# Mutations in a nanobody designed against an HD superfamily phosphohydrolase

The target was a metal-dependent HD superfamily phosphohydrolase from Bacteroidota.

Target sequence: MDIYTKLLERYTDDPMRIRNFSSELLEAYTAADRHYHTLQHLQQMLNVLEPVKEWFSDPDTLLFALFYHDIVYKVSRKDNEEKSAELARERLSALAYPSTGMERCRQMILATKGHTASGDTDIDLFTDADLSILGSSPEQYRTYAAQVRREYAIYPDPVYGPGRKKVLQHFLEMPFIFKTLYFRTAYESRARQNIQQELDTLF

Starting nanobody (VHH), numbered sequentially along the chain: QVQLVESGGGLVQAGGSLRLSCAASGSISKPYVMGWYRQAPGKQRELVAAILYDGIINYADSVKGRFTLSRDNAKNTVYLQMNSLKPEDTAVYYCNVQSPREYWGQGTQVTVSS

Predicted complex (target, then binder):
């Protein structure tokens, strides 16, 4: 939250706006039904991006996309990314953020739906960071997978299992899970191992 | 601006060893990643081994226990010691540096005969 507050201070002097935007973000990422899509997920993304932060062409836009990309999240919806992107646009507009940055932020958030290559290095680094949990240690991966299962608790195993299997198989069918050479070098091999191990438990 | 000079490839019998080296010259901005990729005919270029900015070394599963990557930071040089070579290791081996641009060597052929 300190990073987000400092980011806002670059674009507004209004302490009430800073408080209101910060409270909105905090309430979303601390909601009782969130187990993976929490402040810890945002922190994990910040941690994996830190070593390559000098590579960003537009770090402020990337940070806004990071904080907003999961701000709307309901497991029963198919438009979470679209709704998150619209909220980000509204909040950046209230900050008088440049229109080119608002559009780039929208593209970053929407790219987390499919994680496909974009031709924009910042977007690809951002969406690779979003997927980097897949290439974490086996212990961290198991925690992540359990947290996702808990978020989908409204679905019984016969519904959840096939859906999870389809998502994991999709990743393995891709030539590369990660779009940037950096994240492929750092995370690709372990991500495939972790995914295969989880798939083995779902069959 | 960054030039990569590779050496050490060649022809070797299965079970043999080779040592590749790659020296990077020019200005390299930290942080950087340095390592080796390989490409066999008709296949995608794949990671063999790389040293990340924090010194952690990632190996492809197919080479773990057989290949050892090391670095001489003073010379910006990486070495790939390849032991217990198999015909499946036959490929062009490319040195790679990421800082933040991707720099690639011209490749060195490694051929493992059965």
């Amino acid at each position: 939250m300190d990073i987000y507050t400092k980011l806002l201070e670059r674009y507004t002097d209004d302490p009430m706006r800073i408080r209101n935007f910060s409270s909105e973000l905090l309430e979303a990422y601390t909601a009782a039904d969130r187990h993976y899509h929490t402040l810890q997920h945002l922190q994990q993304m910040l941690n994996v991006l830190e070593p390559v932060k000098e590579w960003f062409s537009d770090p402020d836009t990337l940070l806004f996309a990071l904080f907003y990309h999961d701000i709307v999240y309901k497991v029963s919806r198919k438009d979470n990314e679209e709704k998150s992107a619209e909220l980000a646009r509204e909040r950046l507009s209230a900050l008088a953020y440049p229109s080119t940055g608002m559009e780039r932020c929208r593209q970053m958030i929407l790219a987390t739906k499919g994680h496909t290559a974009s031709g924009d290095t910042d977007i690809d680094l951002f969406t690779d960071a979003d997927l980097s949990i897949l290439g974490s240690s086996p212990e961290q991966y198991r925690t992540y997978a359990a947290q996702v299962r808990r978020e989908y608790a409204i679905y019984p195993d016969p519904v959840y299992g096939p859906g999870r299997k389809k998502v994991l198989q999709h990743f393995l069918e891709m030539p590369f899970i990660f779009k940037t050479l950096y994240f492929r070098t750092a995370y690709e091999s372990r991500a495939r191992q972790n995914i295969q191990q989880e798939l083995d438990t779902l069959f | 601006q960054v030039q990569l000079v590779e050496s050490g490839g060649g022809l070797v019998q299965a079970g043999g060893s080779l040592r590749l080296s790659c020296a990077a010259s020019g200005s390299i901005s930290k942080p950087y990643v340095m390592g080796w990729y390989r490409q066999a005919p008709g296949k995608q270029r794949e990671l063999v081994a790389a040293i990340l900015y924090d010194g952690i070394i990632n190996y492809a599963d197919s080479v773990k226990g057989r290949f050892t990557l090391s670095r001489d930071n003073a010379k910006n040089t990486v070495y790939l010691q390849m032991n217990s070579l198999k015909p499946e290791d036959t490929a062009v081996y490319y040195c790679n540096v990421q800082s933040p641009r991707e720099y690639w060597g011209q490749g060195t052929q490694v051929t493992v005969s059965s």

All structures and effects on binding were predicted computationally, and none was measured.

## E102S

With E102S, the binder was predicted to bind the target less avidly than the starting design, which remained the reference (the best design so far). Glu102, in the binder's CDR3, had rested against target Leu181, whereas serine made no consistent contact. Glutamate carries a nonpolar stretch beneath its charge, and serine was probably too short to replace it.

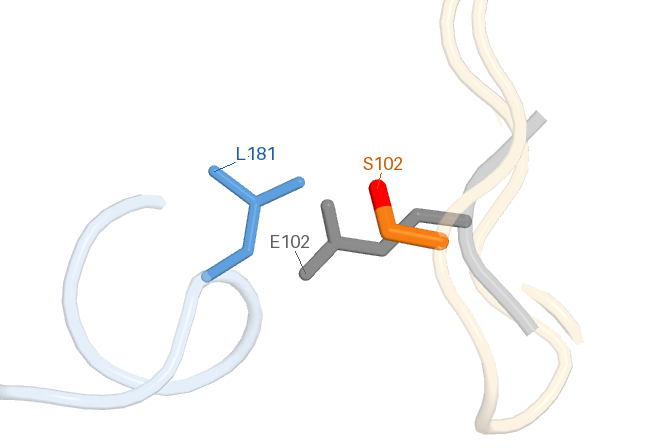
E102S beside target Leu181, with the old side chain in gray, the new one in orange and the target residue in blue. These views use one predicted model apiece and draw its polar contacts as dashes; the description keeps to bonds found in a majority of the models.

## P31E

Once the binder acquired P31E, the modelled complex was less stable, and the mutation was dropped. Pro31 in CDR1 had only grazed target Pro51 and Trp55. Glutamate lay against Trp55 and formed a backbone hydrogen bond to it. Although packing was also gained elsewhere, binder Tyr37 and Asp61 lost their hydrogen bonds to target Thr185 and Gln193, respectively. These mixed changes gave no clear explanation for the decline.

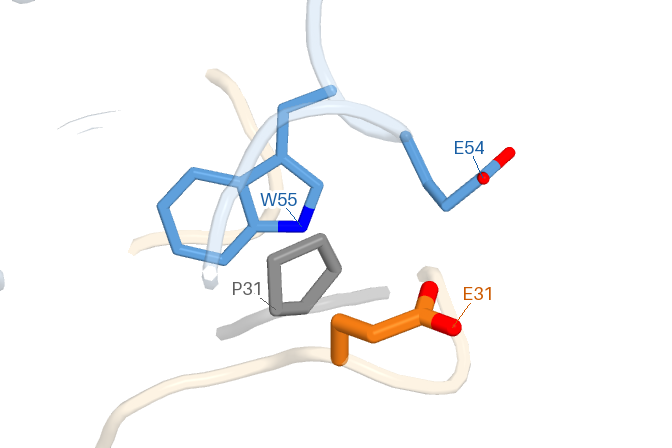
P31E with target Glu54 and Trp55, the old binder superimposed on the new pose.

## Q98I

The computation for Q98I gave far weaker binding, and the reference stood. Gln98 in CDR3 had packed against target Leu181 and formed hydrogen bonds with Thr185 and the backbone of Tyr182. With isoleucine, the binder could not be placed reliably on the target. This side chain cannot form those bonds, and its branching close to the backbone may also have fitted poorly.

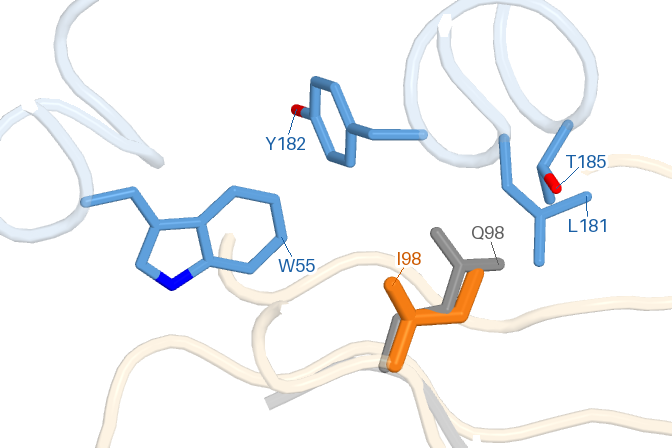
Q98I among target Trp55, Leu181, Tyr182 and Thr185.

## Q98F

With Q98F, the binder was expected to bind far less avidly, so glutamine was retained. No dependable binding arrangement emerged from which to read new contacts. Phenylalanine replaced a flexible amide with a rigid, nonpolar ring, which plausibly crowded the site while offering nothing to the backbone of target Tyr182.

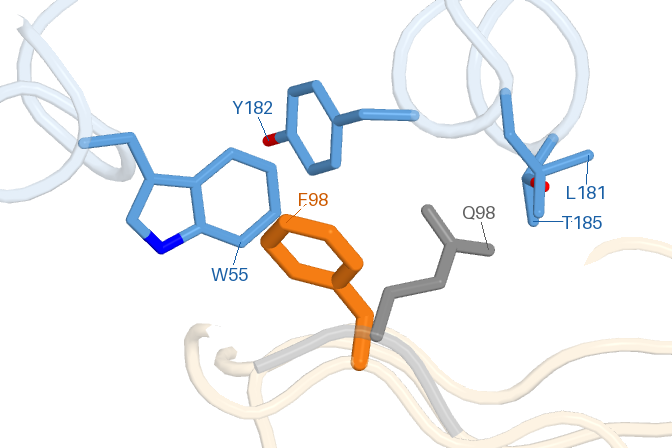
Q98F superimposed on the reference pose, with target Trp55, Leu181, Tyr182 and Thr185.

## Q98M

When the binder acquired Q98M, the complex was predicted to be less stable, and the mutation was set aside. Methionine packed against target Trp55, Thr180 and Leu181, but the hydrogen bonds of glutamine were gone, as was the bond from binder Tyr37 to target Thr185. The penalty was milder than for isoleucine or phenylalanine, suggesting that an unbranched chain of about glutamine's size could fit the space without replacing its polar interactions.

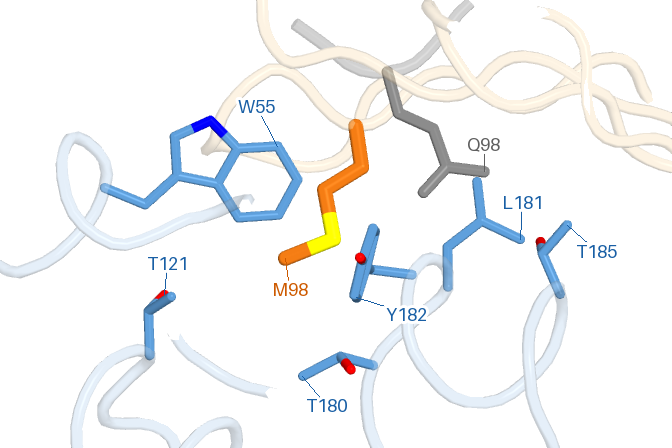
Q98M with target Trp55, Thr121, Thr180, Leu181, Tyr182 and Thr185.

## Q98R

Far weaker binding was computed for Q98R, which left the reference unchanged. The position of the binder on the target became uncertain. Arginine donates hydrogen bonds readily, so polarity alone appeared insufficient here. Its extra length and positive charge may have been ill suited to the space beside target Leu181.

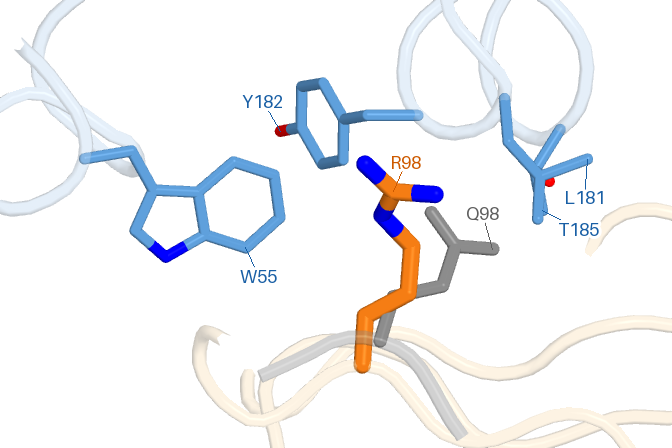
Q98R overlaid on the reference pose, near target Trp55, Leu181, Tyr182 and Thr185.

## P100W

With P100W, the modelled binder held the target less avidly, and proline was kept. Both residues at this CDR3 position lay against target Trp55, so the contacts did not account for the difference. The larger ring found no additional partner, and proline's restraint on the backbone may have helped to shape the loop.

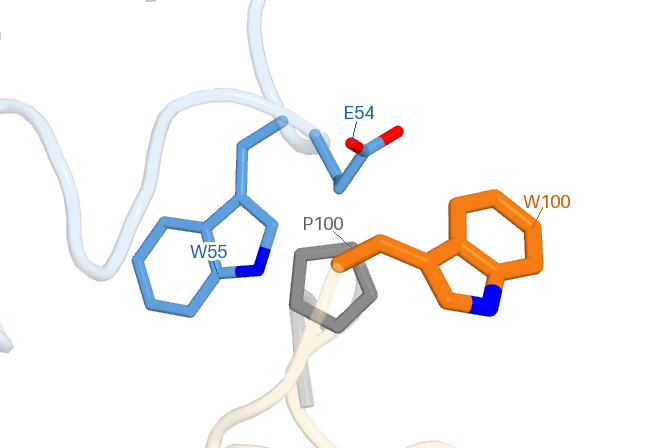
P100W next to target Glu54 and Trp55.

## S99I

After the binder acquired S99I, the predicted complex was far less stable, and the mutation was discarded. Ser99 in CDR3 had only brushed target Trp55, yet isoleucine left the binder without a well-defined placement. So marginal a contact could hardly explain the loss. A larger, branched residue may instead have disturbed the loop between binder Gln98 and Pro100.

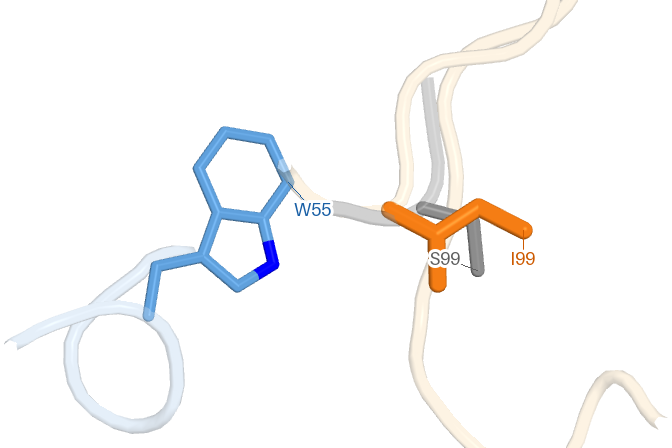
S99I beside target Trp55.

## N58Y

For N58Y, the computed binding was weaker, and the starting design remained the reference. Asn58 in CDR2 had formed hydrogen bonds to the backbone of target Thr185 and Ala186. Tyrosine instead leaned on Thr185 and Glu188, and the binder shifted, with its Tyr53 leaving target Pro51 among other changes. The ring may have been too large to fit without that movement.

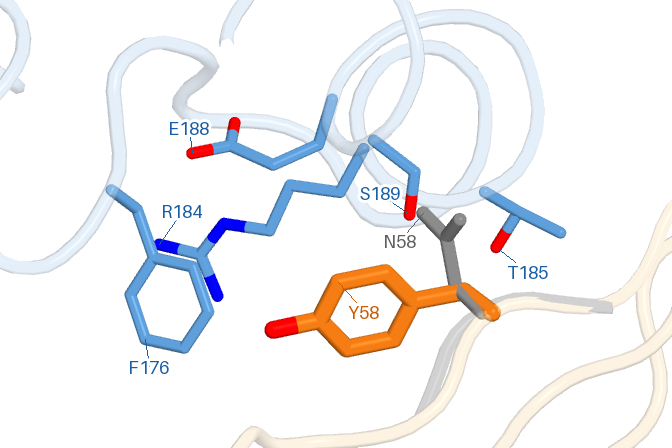
N58Y with target Phe176, Arg184, Thr185, Glu188 and Ser189, the old binder superimposed on the new pose.

## Q98Y

With Q98Y, the binder was predicted to bind far less avidly, and the mutation was not retained. As with phenylalanine, no trustworthy model of the complex resulted. A hydroxyl at the far end of a bulky ring apparently could not stand in for the glutamine amide that had bonded to target Tyr182 and Thr185.

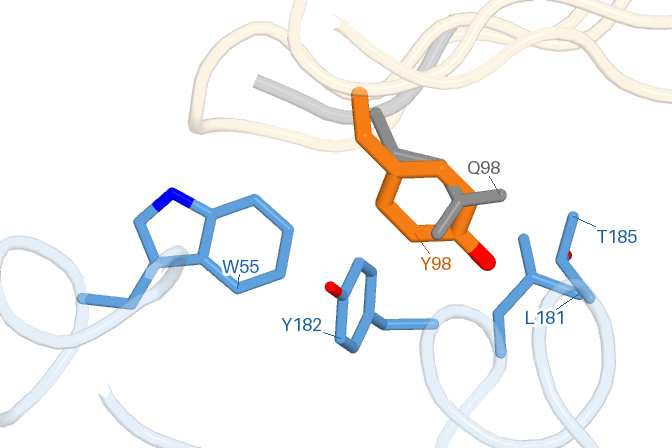
Q98Y placed on the reference pose, with target Trp55, Leu181, Tyr182 and Thr185.

## S99F

Once the binder carried S99F, the complex was expected to be less stable, so serine stayed. Phenylalanine, like serine, made only glancing contact with target Trp55. Packing was gained elsewhere, but binder Tyr37 lost its hydrogen bond to target Thr185 and binder Tyr53 left target Pro51. Together with S99I, this suggested that hydrophobic bulk at position 99 unsettled the interface without finding a useful partner.

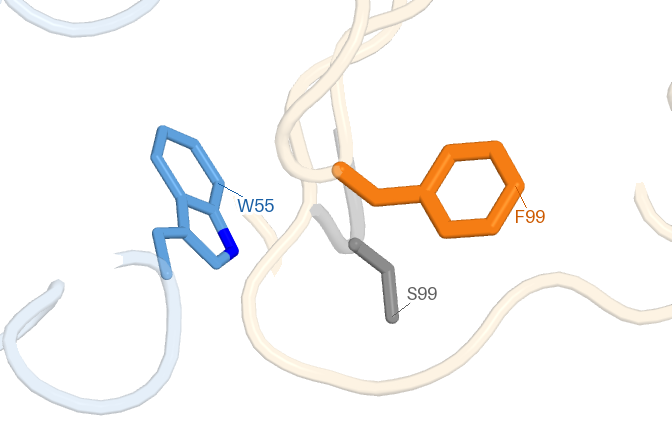
S99F near target Trp55.

## Y32L

The computation for Y32L gave tighter binding, and this design became the reference. Tyr32 in CDR1 had made no consistent contact, whereas leucine nestled against target Val52, Trp55 and Tyr182. A compact aliphatic side chain probably fitted this hydrophobic patch better than the longer, rigid tyrosine.

Neighbouring binder residues also engaged, Lys30 with target Trp55 and Val33 with target Leu181 and Thr185. The design improved even though the binder's framework lost the hydrogen bonds from Tyr37 and Asp61 and the packing of Leu47, which suggested that these were dispensable.

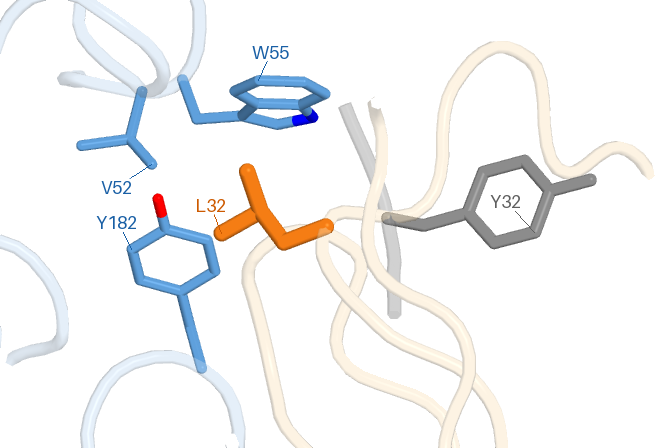
Y32L with target Val52, Trp55 and Tyr182, the old binder superimposed on the new pose.

## N58T

With N58T added to Y32L, the binder was predicted to bind more avidly, and the double mutant became the reference. Asn58 had packed against target Thr185 and formed a hydrogen bond to its backbone, while threonine kept only the packing. The contacts therefore did not explain the gain. In light of N58Y, which was tested before Y32L was present, compactness may have mattered more here than the hydrogen bond.

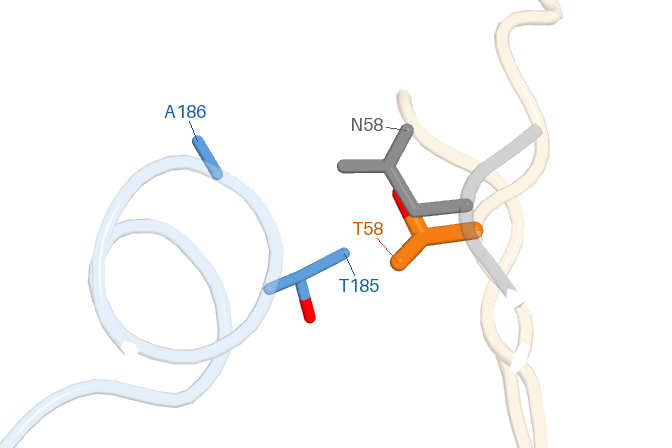
N58T beside target Thr185 and Ala186.

## P31I

When this reference acquired P31I, the modelled complex was less stable, and proline was retained. Both residues only skimmed target Trp55, but binder Tyr53 lost its packing against that ring. Since glutamate had also fared worse at position 31, proline may have contributed mainly by shaping CDR1.

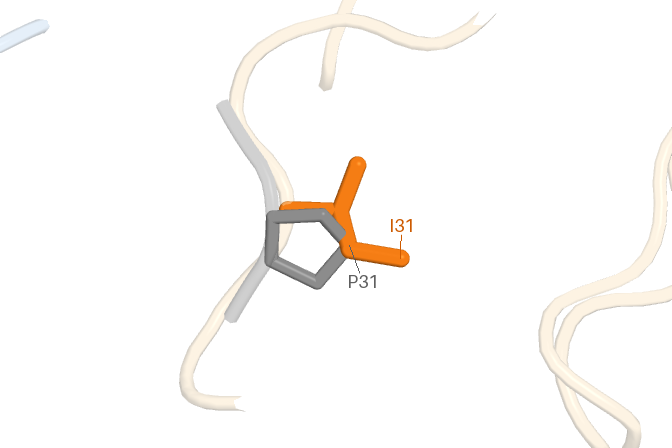
P31I, with no target residue close enough to be drawn.

## L32S

Weaker binding was computed for L32S, so leucine was carried forward. Serine gave up the packing against target Val52, Trp55 and Tyr182, keeping only a faint touch on Trp55. Binder Pro31 gained contacts with Val52 and Trp55, but binder Lys30 lost its salt bridge to target Glu54 and its hold on Trp55. The benefit of Y32L thus seemed to depend on leucine filling the patch, beyond simply removing tyrosine.

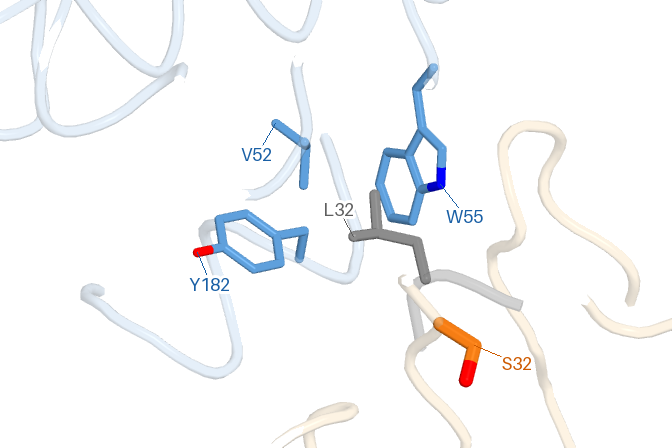
L32S with target Val52, Trp55 and Tyr182.

## Y53V

With Y53V, the binder was expected to bind far less avidly, and the reference was kept. Tyr53 in CDR2 had spanned target Pro51, Trp55 and Tyr182, whereas valine scarcely reached Pro51 and Tyr182. Binder Ala50 also lost contact with target Thr185. Hydrophobic character alone seemed inadequate without the reach and broad face of the aromatic ring.

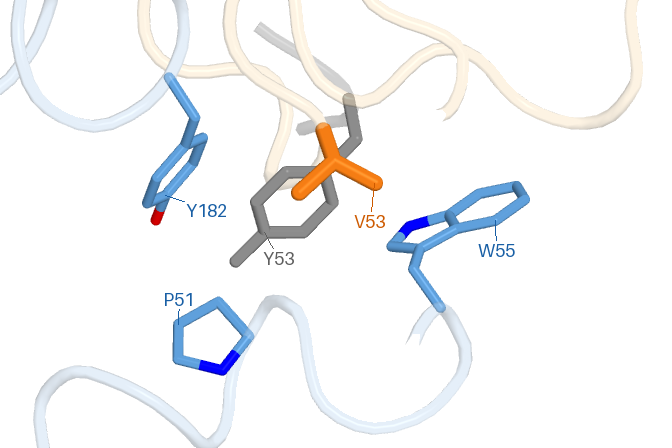
Y53V among target Pro51, Trp55 and Tyr182.

## V33I

After the binder acquired V33I, the predicted complex was far less stable, and the mutation was rejected. Val33 in CDR1 had sat against target Leu181 and Tyr182, while isoleucine met Tyr182 and Thr185 in a shifted pose. Binder Tyr37 and Leu47 regained their contacts with target Thr185, but binder Lys30 parted from target Glu54 and Trp55. One extra methylene group was apparently enough to displace a closely fitted surface.

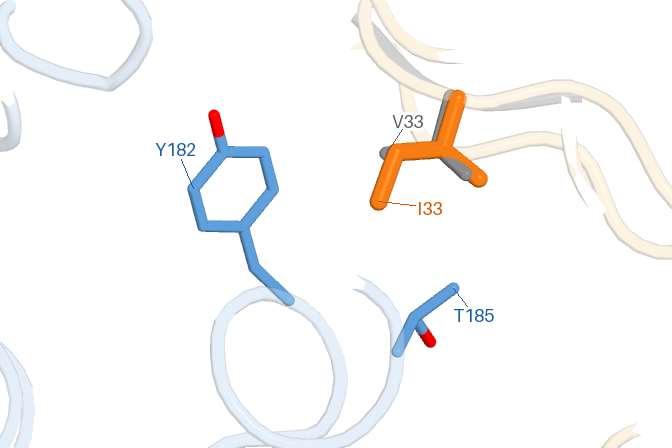
V33I with target Tyr182 and Thr185, the old binder superimposed on the new pose.

## The final design and the preferences of the target

The best design overall combined Y32L and N58T. Its predicted binding was far better than that of the starting design, and its interface was modelled with confidence.

Final sequence: QVQLVESGGGLVQAGGSLRLSCAASGSISKPLVMGWYRQAPGKQRELVAAILYDGIITYADSVKGRFTLSRDNAKNTVYLQMNSLKPEDTAVYYCNVQSPREYWGQGTQVTVSS

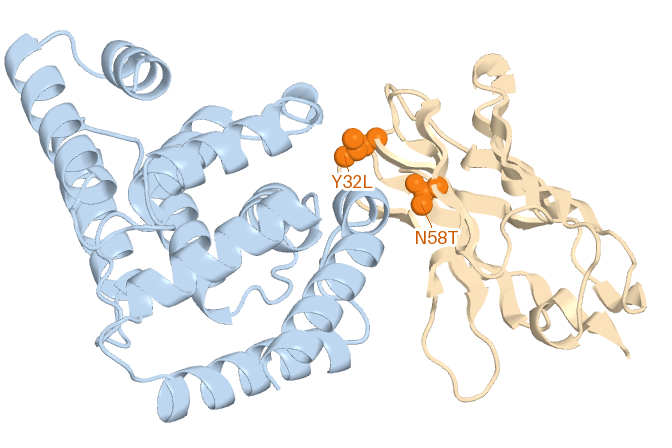
The whole final complex, with the target in pale blue, the binder in pale orange and the side chains changed by Y32L and N58T as orange spheres.

The predictions favored a binder that covered a largely hydrophobic target surface formed by Pro51, Val52, Trp55, Leu181 and Tyr182. Around Trp55 and Tyr182, they preferred a medium-sized aliphatic leucine at binder position 32 and an aromatic tyrosine at 53, with binder Lys30 adding a salt bridge to target Glu54. Target Leu181 was surrounded by binder Val33, Tyr37, Asn96, Gln98, Glu102 and Trp104. Of these, position 33 did better with the smaller valine and position 102 with the longer glutamate, which in the final model also formed a hydrogen bond to the Leu181 backbone.

Binder Gln98, finally bonded to the backbone of target Leu181 and Tyr182, outperformed every replacement, pointing to a need for a slender, neutral, hydrogen-bonding side chain. Target Thr185 was covered by binder Ala50, Leu52 and Thr58, with compact threonine the best residue tested at 58. The roles of binder positions that were never mutated, including Lys30, rested on modelled contacts alone.

The predictions argued against enlarging binder positions 33, 58 and 99, shortening Leu32, Tyr53 or Glu102, and replacing Gln98 or the loop prolines at 31 and 100. New contacts often appeared in designs that fared worse, so what the predictions favored was a close match of side-chain size and shape to the hydrophobic surface, with the hydrogen bonding of Gln98 preserved.